Student: What is the starting design, and how does it sit on its target?

The target, the ribosomal maturation protein DarP from Pseudomonadota: MSNIFNNQNEDEVSTEISKTKRKEQMNDLQDLGIELVKLGKEKLAKLDLPSYLLDAIKEAQRLTANGAIRRQYQYIGKLMRKEIDADDLRKKIAYLNGDSIEATRNFHLAEKWRDKLLETDSALDEFITEYSGFDIGELRSLLRTVRREREHQQNKNFTKLFRLIKVIIEGGQQ

The starting 80-residue minibinder: PFEELSPEMFIGYPMAARILKRSGGDPEKIQEARDVIRNYEEFLNDPDYEYYDEEDYEEDEEDFQEFLEENQEELKILLQ

Co-folded model of the target and the binder:
Amino acid sequence: MSNIFNNQNEDEVSTEISKTKRKEQMNDLQDLGIELVKLGKEKLAKLDLPSYLLDAIKEAQRLTANGAIRRQYQYIGKLMRKEIDADDLRKKIAYLNGDSIEATRNFHLAEKWRDKLLETDSALDEFITEYSGFDIGELRSLLRTVRREREHQQNKNFTKLFRLIKVIIEGGQQ
Amino acid sequence: PFEELSPEMFIGYPMAARILKRSGGDPEKIQEARDVIRNYEEFLNDPDYEYYDEEDYEEDEEDFQEFLEENQEELKILLQ
Repeated sequence: MSNIFNNQNEDEVSTEISKTKRKEQMNDLQDLGIELVKLGKEKLAKLDLPSYLLDAIKEAQRLTANGAIRRQYQYIGKLMRKEIDADDLRKKIAYLNGDSIEATRNFHLAEKWRDKLLETDSALDEFITEYSGFDIGELRSLLRTVRREREHQQNKNFTKLFRLIKVIIEGGQQ
Repeated sequence: PFEELSPEMFIGYPMAARILKRSGGDPEKIQEARDVIRNYEEFLNDPDYEYYDEEDYEEDEEDFQEFLEENQEELKILLQ
């Protein structure tokens, strides 16, 4: 006698949970698509998106009427349900925006190596044992330039050095 | 005029027309533009999406007339 309400409620709740879960998945993909629309051209190029999706994203970036934009977001959300690995894409976006543990780690690691490389000549030998696939001469030349600039209280290439080291860390780790 | 076309059918046609304008006649790009139309028509018929509002439709109608004037050659290709 006590289970009749539970069975009806369980069936009703189970059905609502399924509909709610489906709607949440659709909204999550649409939100992911909106994040893509908000990315700049440089970041979008790094994601290697399919042409059909990239074209739709670029169209959304051009629209100005609110209704057209809302419909384009829904269209992008539908396209995202195809052959897109949403979890992989979220990780890539978080990295590009600096919102990942890996991005934060690489930022601080690049700062640490930059300072170490500027401080001692032996640090370059250590860096080469850790990383490969880069132009050692380019890095050595840039280190020399930045050291000379700092003797004259200049920082023209300080950020360029950091970016070079960061790219090496991101792509050259053995 | 393209008498069988309505603003709601052509909301996505600007994307296809842009692909055609940059295509240089490449058959692969022309097919890509037709695929865009097919995908958009599937979206328009998808009951999971709610996209029609009278205010939105009125905005689309104005854009539709401008689109027709600017893209007649592309539309001939897309509707073949």

Tutor: Structures and binding effects here all come from computation, with nothing measured. Binder helix 1 lays M15 against target A56, E59 and Y75, while its R18 and R22 pair with target E59 and D55. Helix 2 sets Y40 against target Y75, and F43 against target Q74, Y75 and K78. The following loop reaches target M26, Q74, K78 and R81, and helix 3 meets target R70.

Student: Taking that as the template, what about binder substitutions Y40M in helix 2, with Y49Q and Y51D in the loop?

Tutor: Predicted binding is weaker, and the mutant cannot be placed reliably. Binder Y40 loses the ring that meets target Y75, and Y49 the ring lying against target M26, Q74 and K78. Y51 is marginal. Lost aromatic surface is a plausible cause.

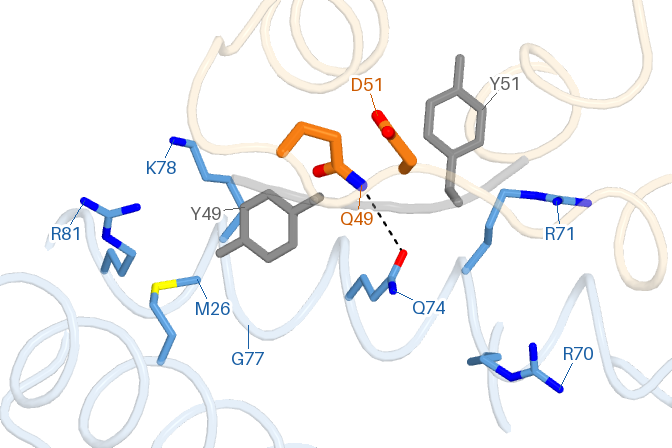
Y49Q and Y51D near target M26, Q74, K78 and R81, with old side chains gray, new ones orange and target residues blue. Throughout, dashed lines are the polar contacts of just the one model drawn; the description keeps to bonds found in a majority of the models.

Student: What do F43E in helix 2 and E59M in helix 3 do?

Tutor: They are predicted to diminish binding sharply, leaving the pose uncertain. Binder E59 only grazes target A65 and N66, so suspicion falls on F43E, which puts a charge where a ring fits among target Q74, Y75 and K78.

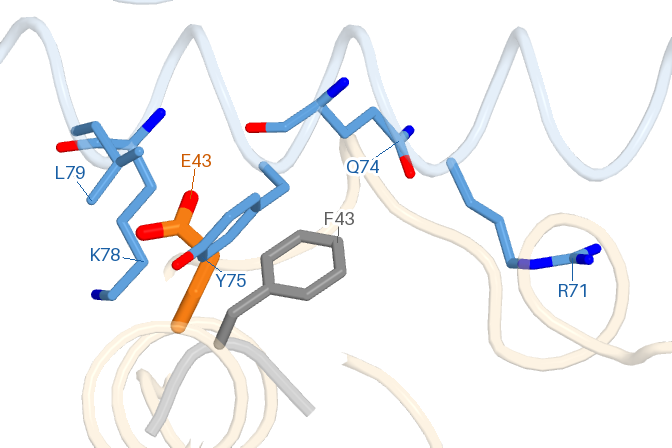
F43E laid onto the template's pose, with target Q74, Y75 and K78.

Student: And F43Y, with E50L in the loop?

Tutor: Predicted affinity is much lower, with no dependable placement. Tyrosine adds a hydroxyl to the binder's ring, while leucine removes an acid beside a basic stretch of the target. Either could be responsible.

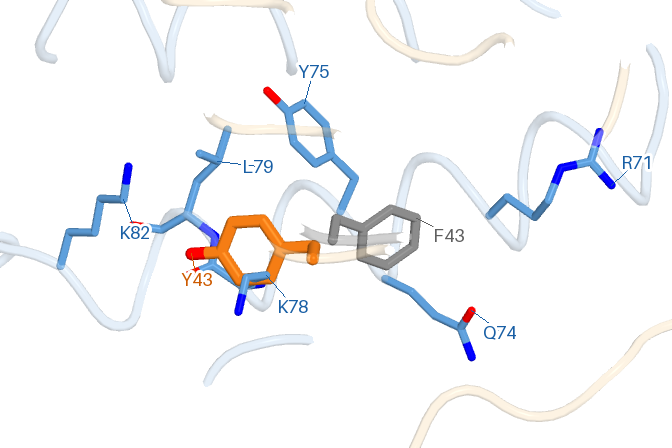
F43Y laid onto the template's pose, with target R71, Q74, Y75 and K78.

Student: How does R22A in helix 1 fare with E42G in helix 2?

Tutor: The modelled interface deteriorates, and the pose becomes doubtful. Alanine cannot keep binder R22's salt bridge to target D55. Binder E42 hardly reaches target K78, but glycine may loosen its helix.

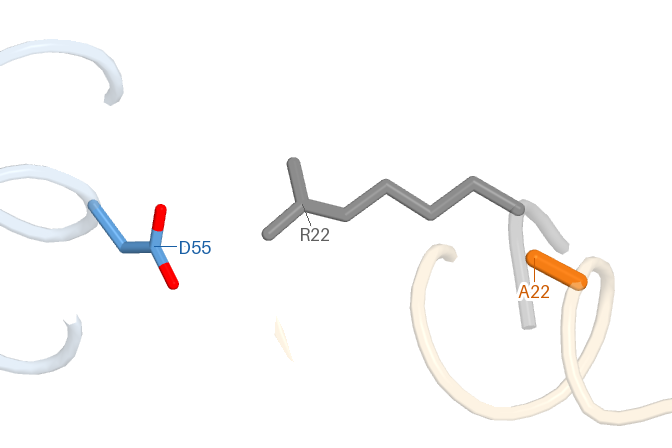
R22A beside target D55.

Student: What about D46W in the loop, plus E59D?

Tutor: Predicted binding is far weaker, and no trustworthy pose emerges. Binder D46 forms salt bridges with target K78 and R81, which bulky, neutral tryptophan cannot replace. That probably matters more than shortening the peripheral binder E59.

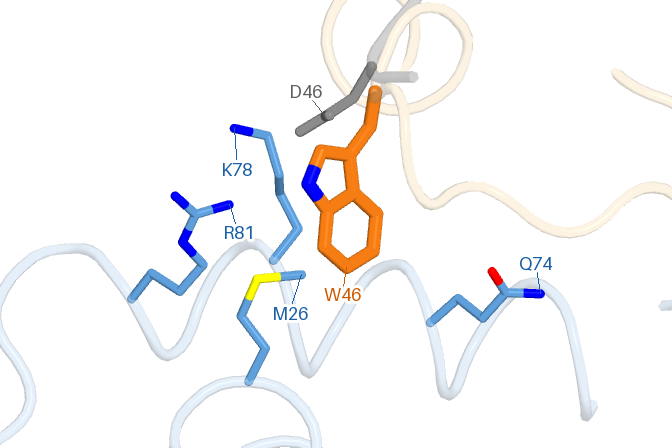
D46W near target K78 and R81.

Student: Suppose the substitutions are E50D and E59K?

Tutor: This pair is predicted to boost binding, and becomes the template. Binder D50 keeps the backbone hydrogen bond to target Q74, and K59 stays peripheral. Elsewhere, binder N39 gains contact with target L79 and binder E42 pairs with target K82, although the bridge to target D55 goes. Those gains may explain the result, but neither substitution can be credited alone.

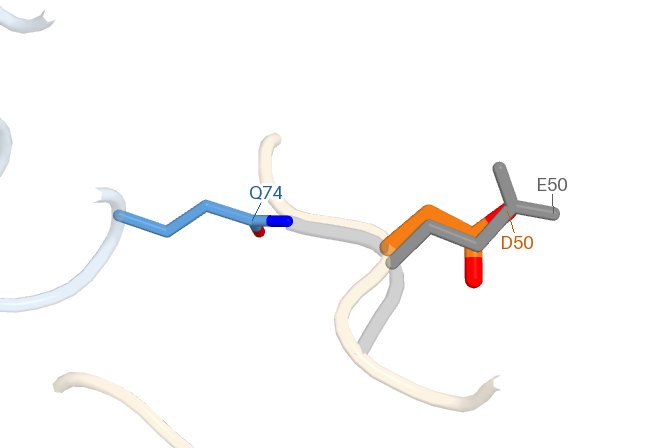
E50D beside target Q74.

Student: What happens with E32H in helix 2 alongside D46W?

Tutor: Predicted affinity is far lower, and the binder's position is unresolved. Replacing binder E32 should ease repulsion from target D55, but D46W removes the bridge to target K78. Both mutants carrying this tryptophan fare badly, which points toward it.

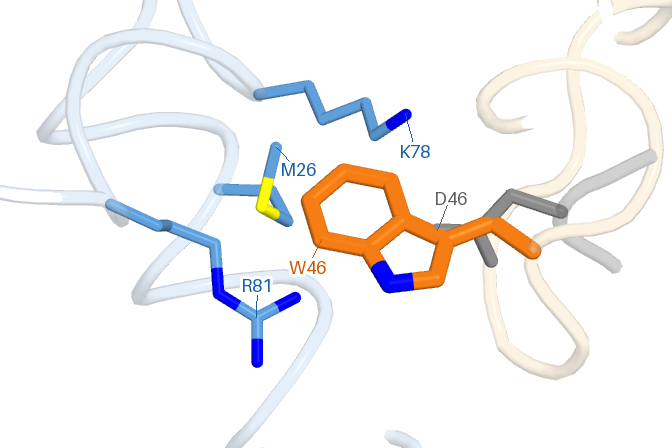
D46W with target M26, K78 and R81.

Student: And F43W, with D60N in helix 3?

Tutor: The modelled interface deteriorates greatly, with no convincing pose. Tryptophan may be too large for the space by target Q74, Y75 and K78. Asparagine also gives up binder D60's salt bridge to target R71, so the cause is ambiguous.

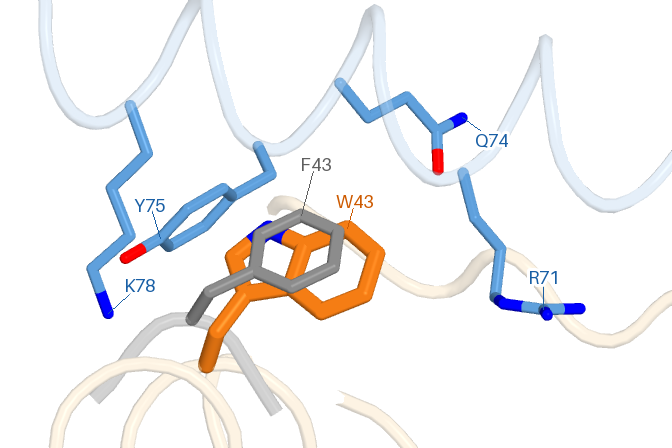
F43W among target R71, Q74, Y75 and K78.

Student: How about Y40F, with D53E in the loop?

Tutor: Predicted binding is weaker. Binder F40 still meets target Y75, and E53 still pairs with target R70. The losses lie elsewhere: binder D56 leaves target G67 and R70, and binder R18 no longer rests against target R62. Perhaps the longer acid displaces its neighbour D56.

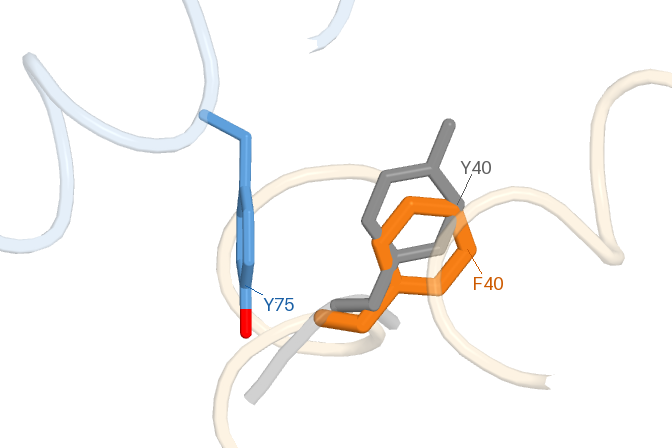
Y40F beside target Y75.

Student: What if F43E comes with D56H and D63Q in helix 3?

Tutor: The combination is predicted to diminish binding severely, and its placement is unreliable. The ring at binder position 43 is gone again, along with D56's acid facing target R70. Binder D63 has little contact to lose here.

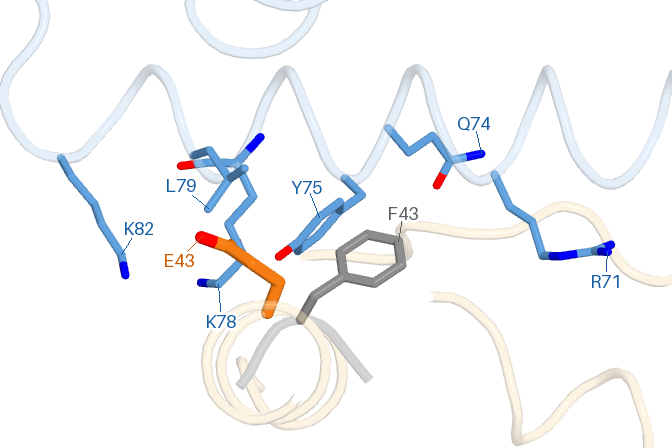
F43E laid onto the template's pose, with target R71, Q74, Y75 and K78.

Student: What follows from Y49F, D50E and K59E?

Tutor: Predicted affinity is much lower, with no settled pose. The two reversions make this the starting design plus Y49F. Since the start has a defined pose, binder Y49's hydroxyl probably matters: in the template, this tyrosine hydrogen-bonds to target R81 and the backbone of target K78.

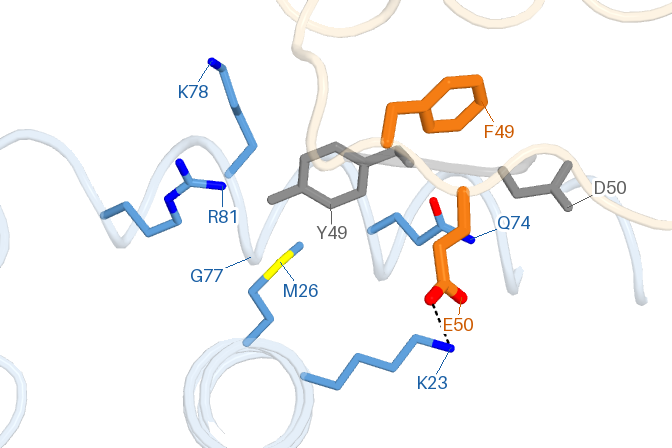
Y49F and D50E near target M26, Q74, K78 and R81.

Student: And Y51H together with D60I?

Tutor: The modelled interface improves, so both carry forward. Locally that is puzzling: binder position 51 loses its contacts with target R70 and R71, and position 60 its bridge to target R71. However, the binder shifts, bringing its P14 against target E59 and its R18 against target D55 and K58. Binder E32 also moves away from target D55, so the benefit may come from the new seating.

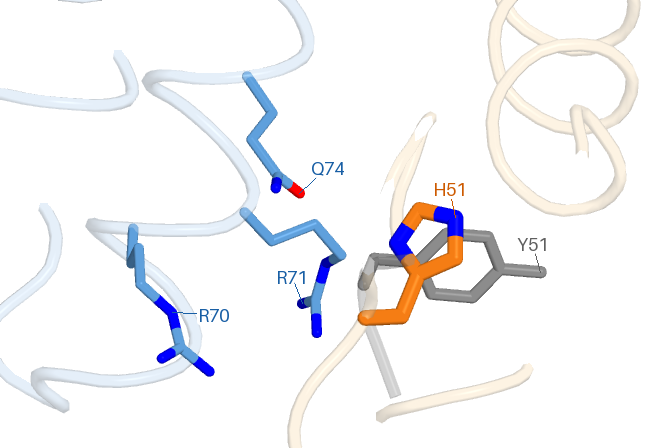
Y51H near target R70, R71 and Q74.

Student: What does F43Y do when paired with D63G?

Tutor: Predicted binding is far weaker. Binder Y43 stays against target Q74, Y75 and K78 and adds a hydrogen bond to Q74, but loses target R71. In this template, binder D63 hydrogen-bonds to target R62, T64 and A65, and glycine keeps none of that. The pose shifts too. Losing those bonds may be costly, though both F43Y mutants fare poorly.

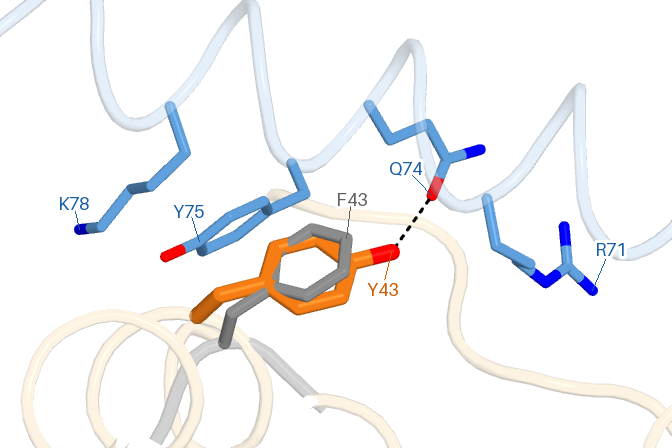
F43Y among target R71, Q74, Y75 and K78.

Student: What about P14L in helix 1, L44V in helix 2, and I60D?

Tutor: Predicted affinity is higher, making this the template. Binder L14 touches target E59 as proline does, V44 only brushes target R71, and the restored D60 has no lasting contact. The pose moves, returning binder M15 to target E59 and binder R18 to target R62. Leucine may suit the helix better than proline, but the contacts do not single out a cause.

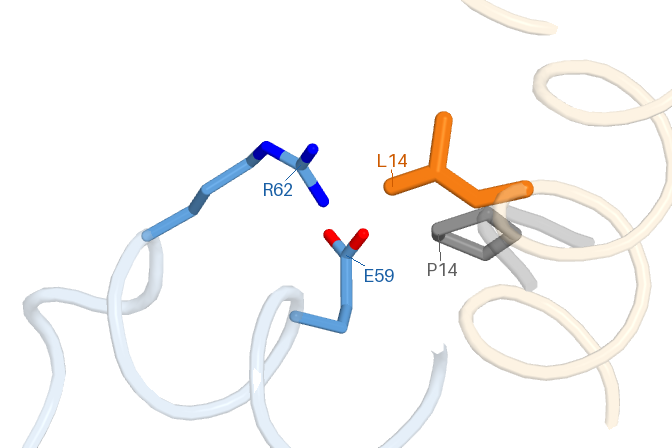
P14L beside target E59 and R62.

Student: How do E8D in helix 1 and D50E fare?

Tutor: They are predicted to diminish binding. Binder D50 now pairs with target R70 and hydrogen-bonds to target R71 and Q74; glutamate keeps only the salt bridge. Binder D48 and Y49 also lose target M26. Since binder E8 is marginal, the likelier explanation is that the shorter acid seats the loop better.

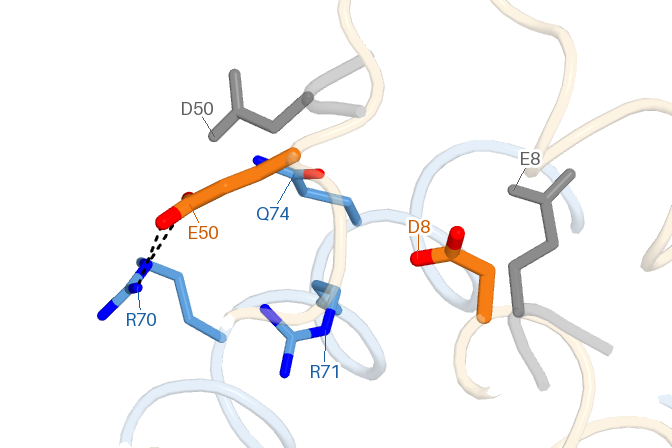
D50E and E8D with target R70, R71 and Q74.

Student: And R18K with Y49W?

Tutor: The modelled interface deteriorates. Binder K18 retains the bridge to target E59 but no longer lies against target R62. Binder W49 meets target R71 and Q74, giving up M26, K78 and the hydrogen bond to R81. Tyrosine seems the better fit, though lysine may share the blame.

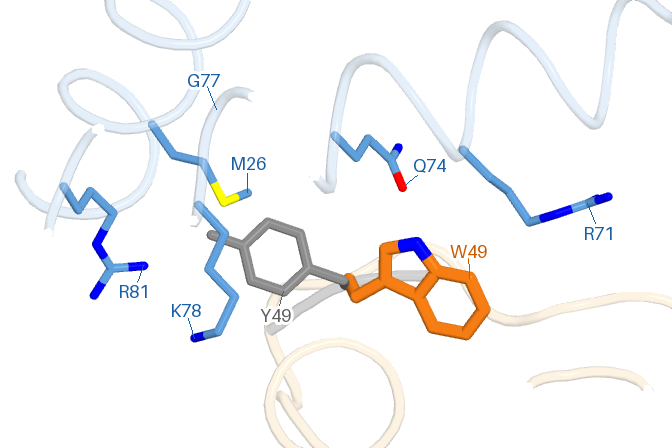
Y49W near target M26, R71, Q74, K78 and R81.

Student: Which design comes out best overall?

Tutor: The one carrying P14L, L44V, E50D, Y51H and E59K. Its predicted binding is far stronger than the start's, and its modelled pose is well defined.

Its sequence: PFEELSPEMFIGYLMAARILKRSGGDPEKIQEARDVIRNYEEFVNDPDYDHYDEEDYEKDEEDFQEFLEENQEELKILLQ

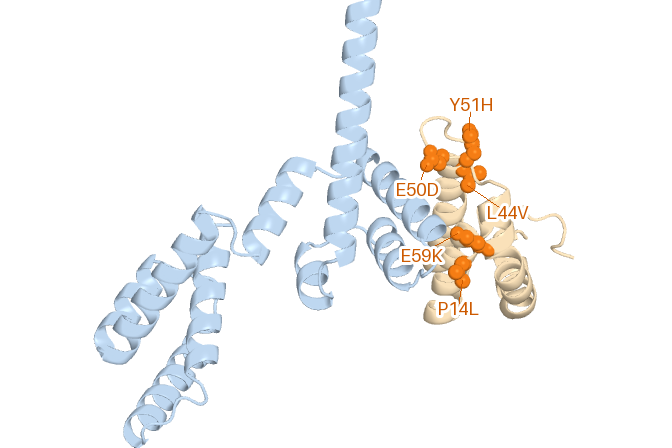
The whole final complex, with the target pale blue, the binder pale orange and side chains that differ from the start as orange spheres.

Student: So what does this target want from a binder?

Tutor: The predictions favor aromatic rings flanked by acids along the target's basic helix. That means phenylalanine at binder position 43, against target R71, Q74, Y75 and K78, and tyrosine at 49, reaching target M26 and hydrogen-bonding to R81. Binder Y40 and M15 cover target Y75. Among the binder's acids, D46 pairs with target K78, E42 with target K82, and the short D50 with target R70 while also holding Q74. The target's acidic E59 and D55 suit binder R18 and R22.

The predictions disfavor replacing binder F43 or Y49, even with other aromatics, putting tryptophan at 46, or lengthening the acid at 50. Because every mutant combines substitutions, these preferences remain inferences, best supported where different combinations agree.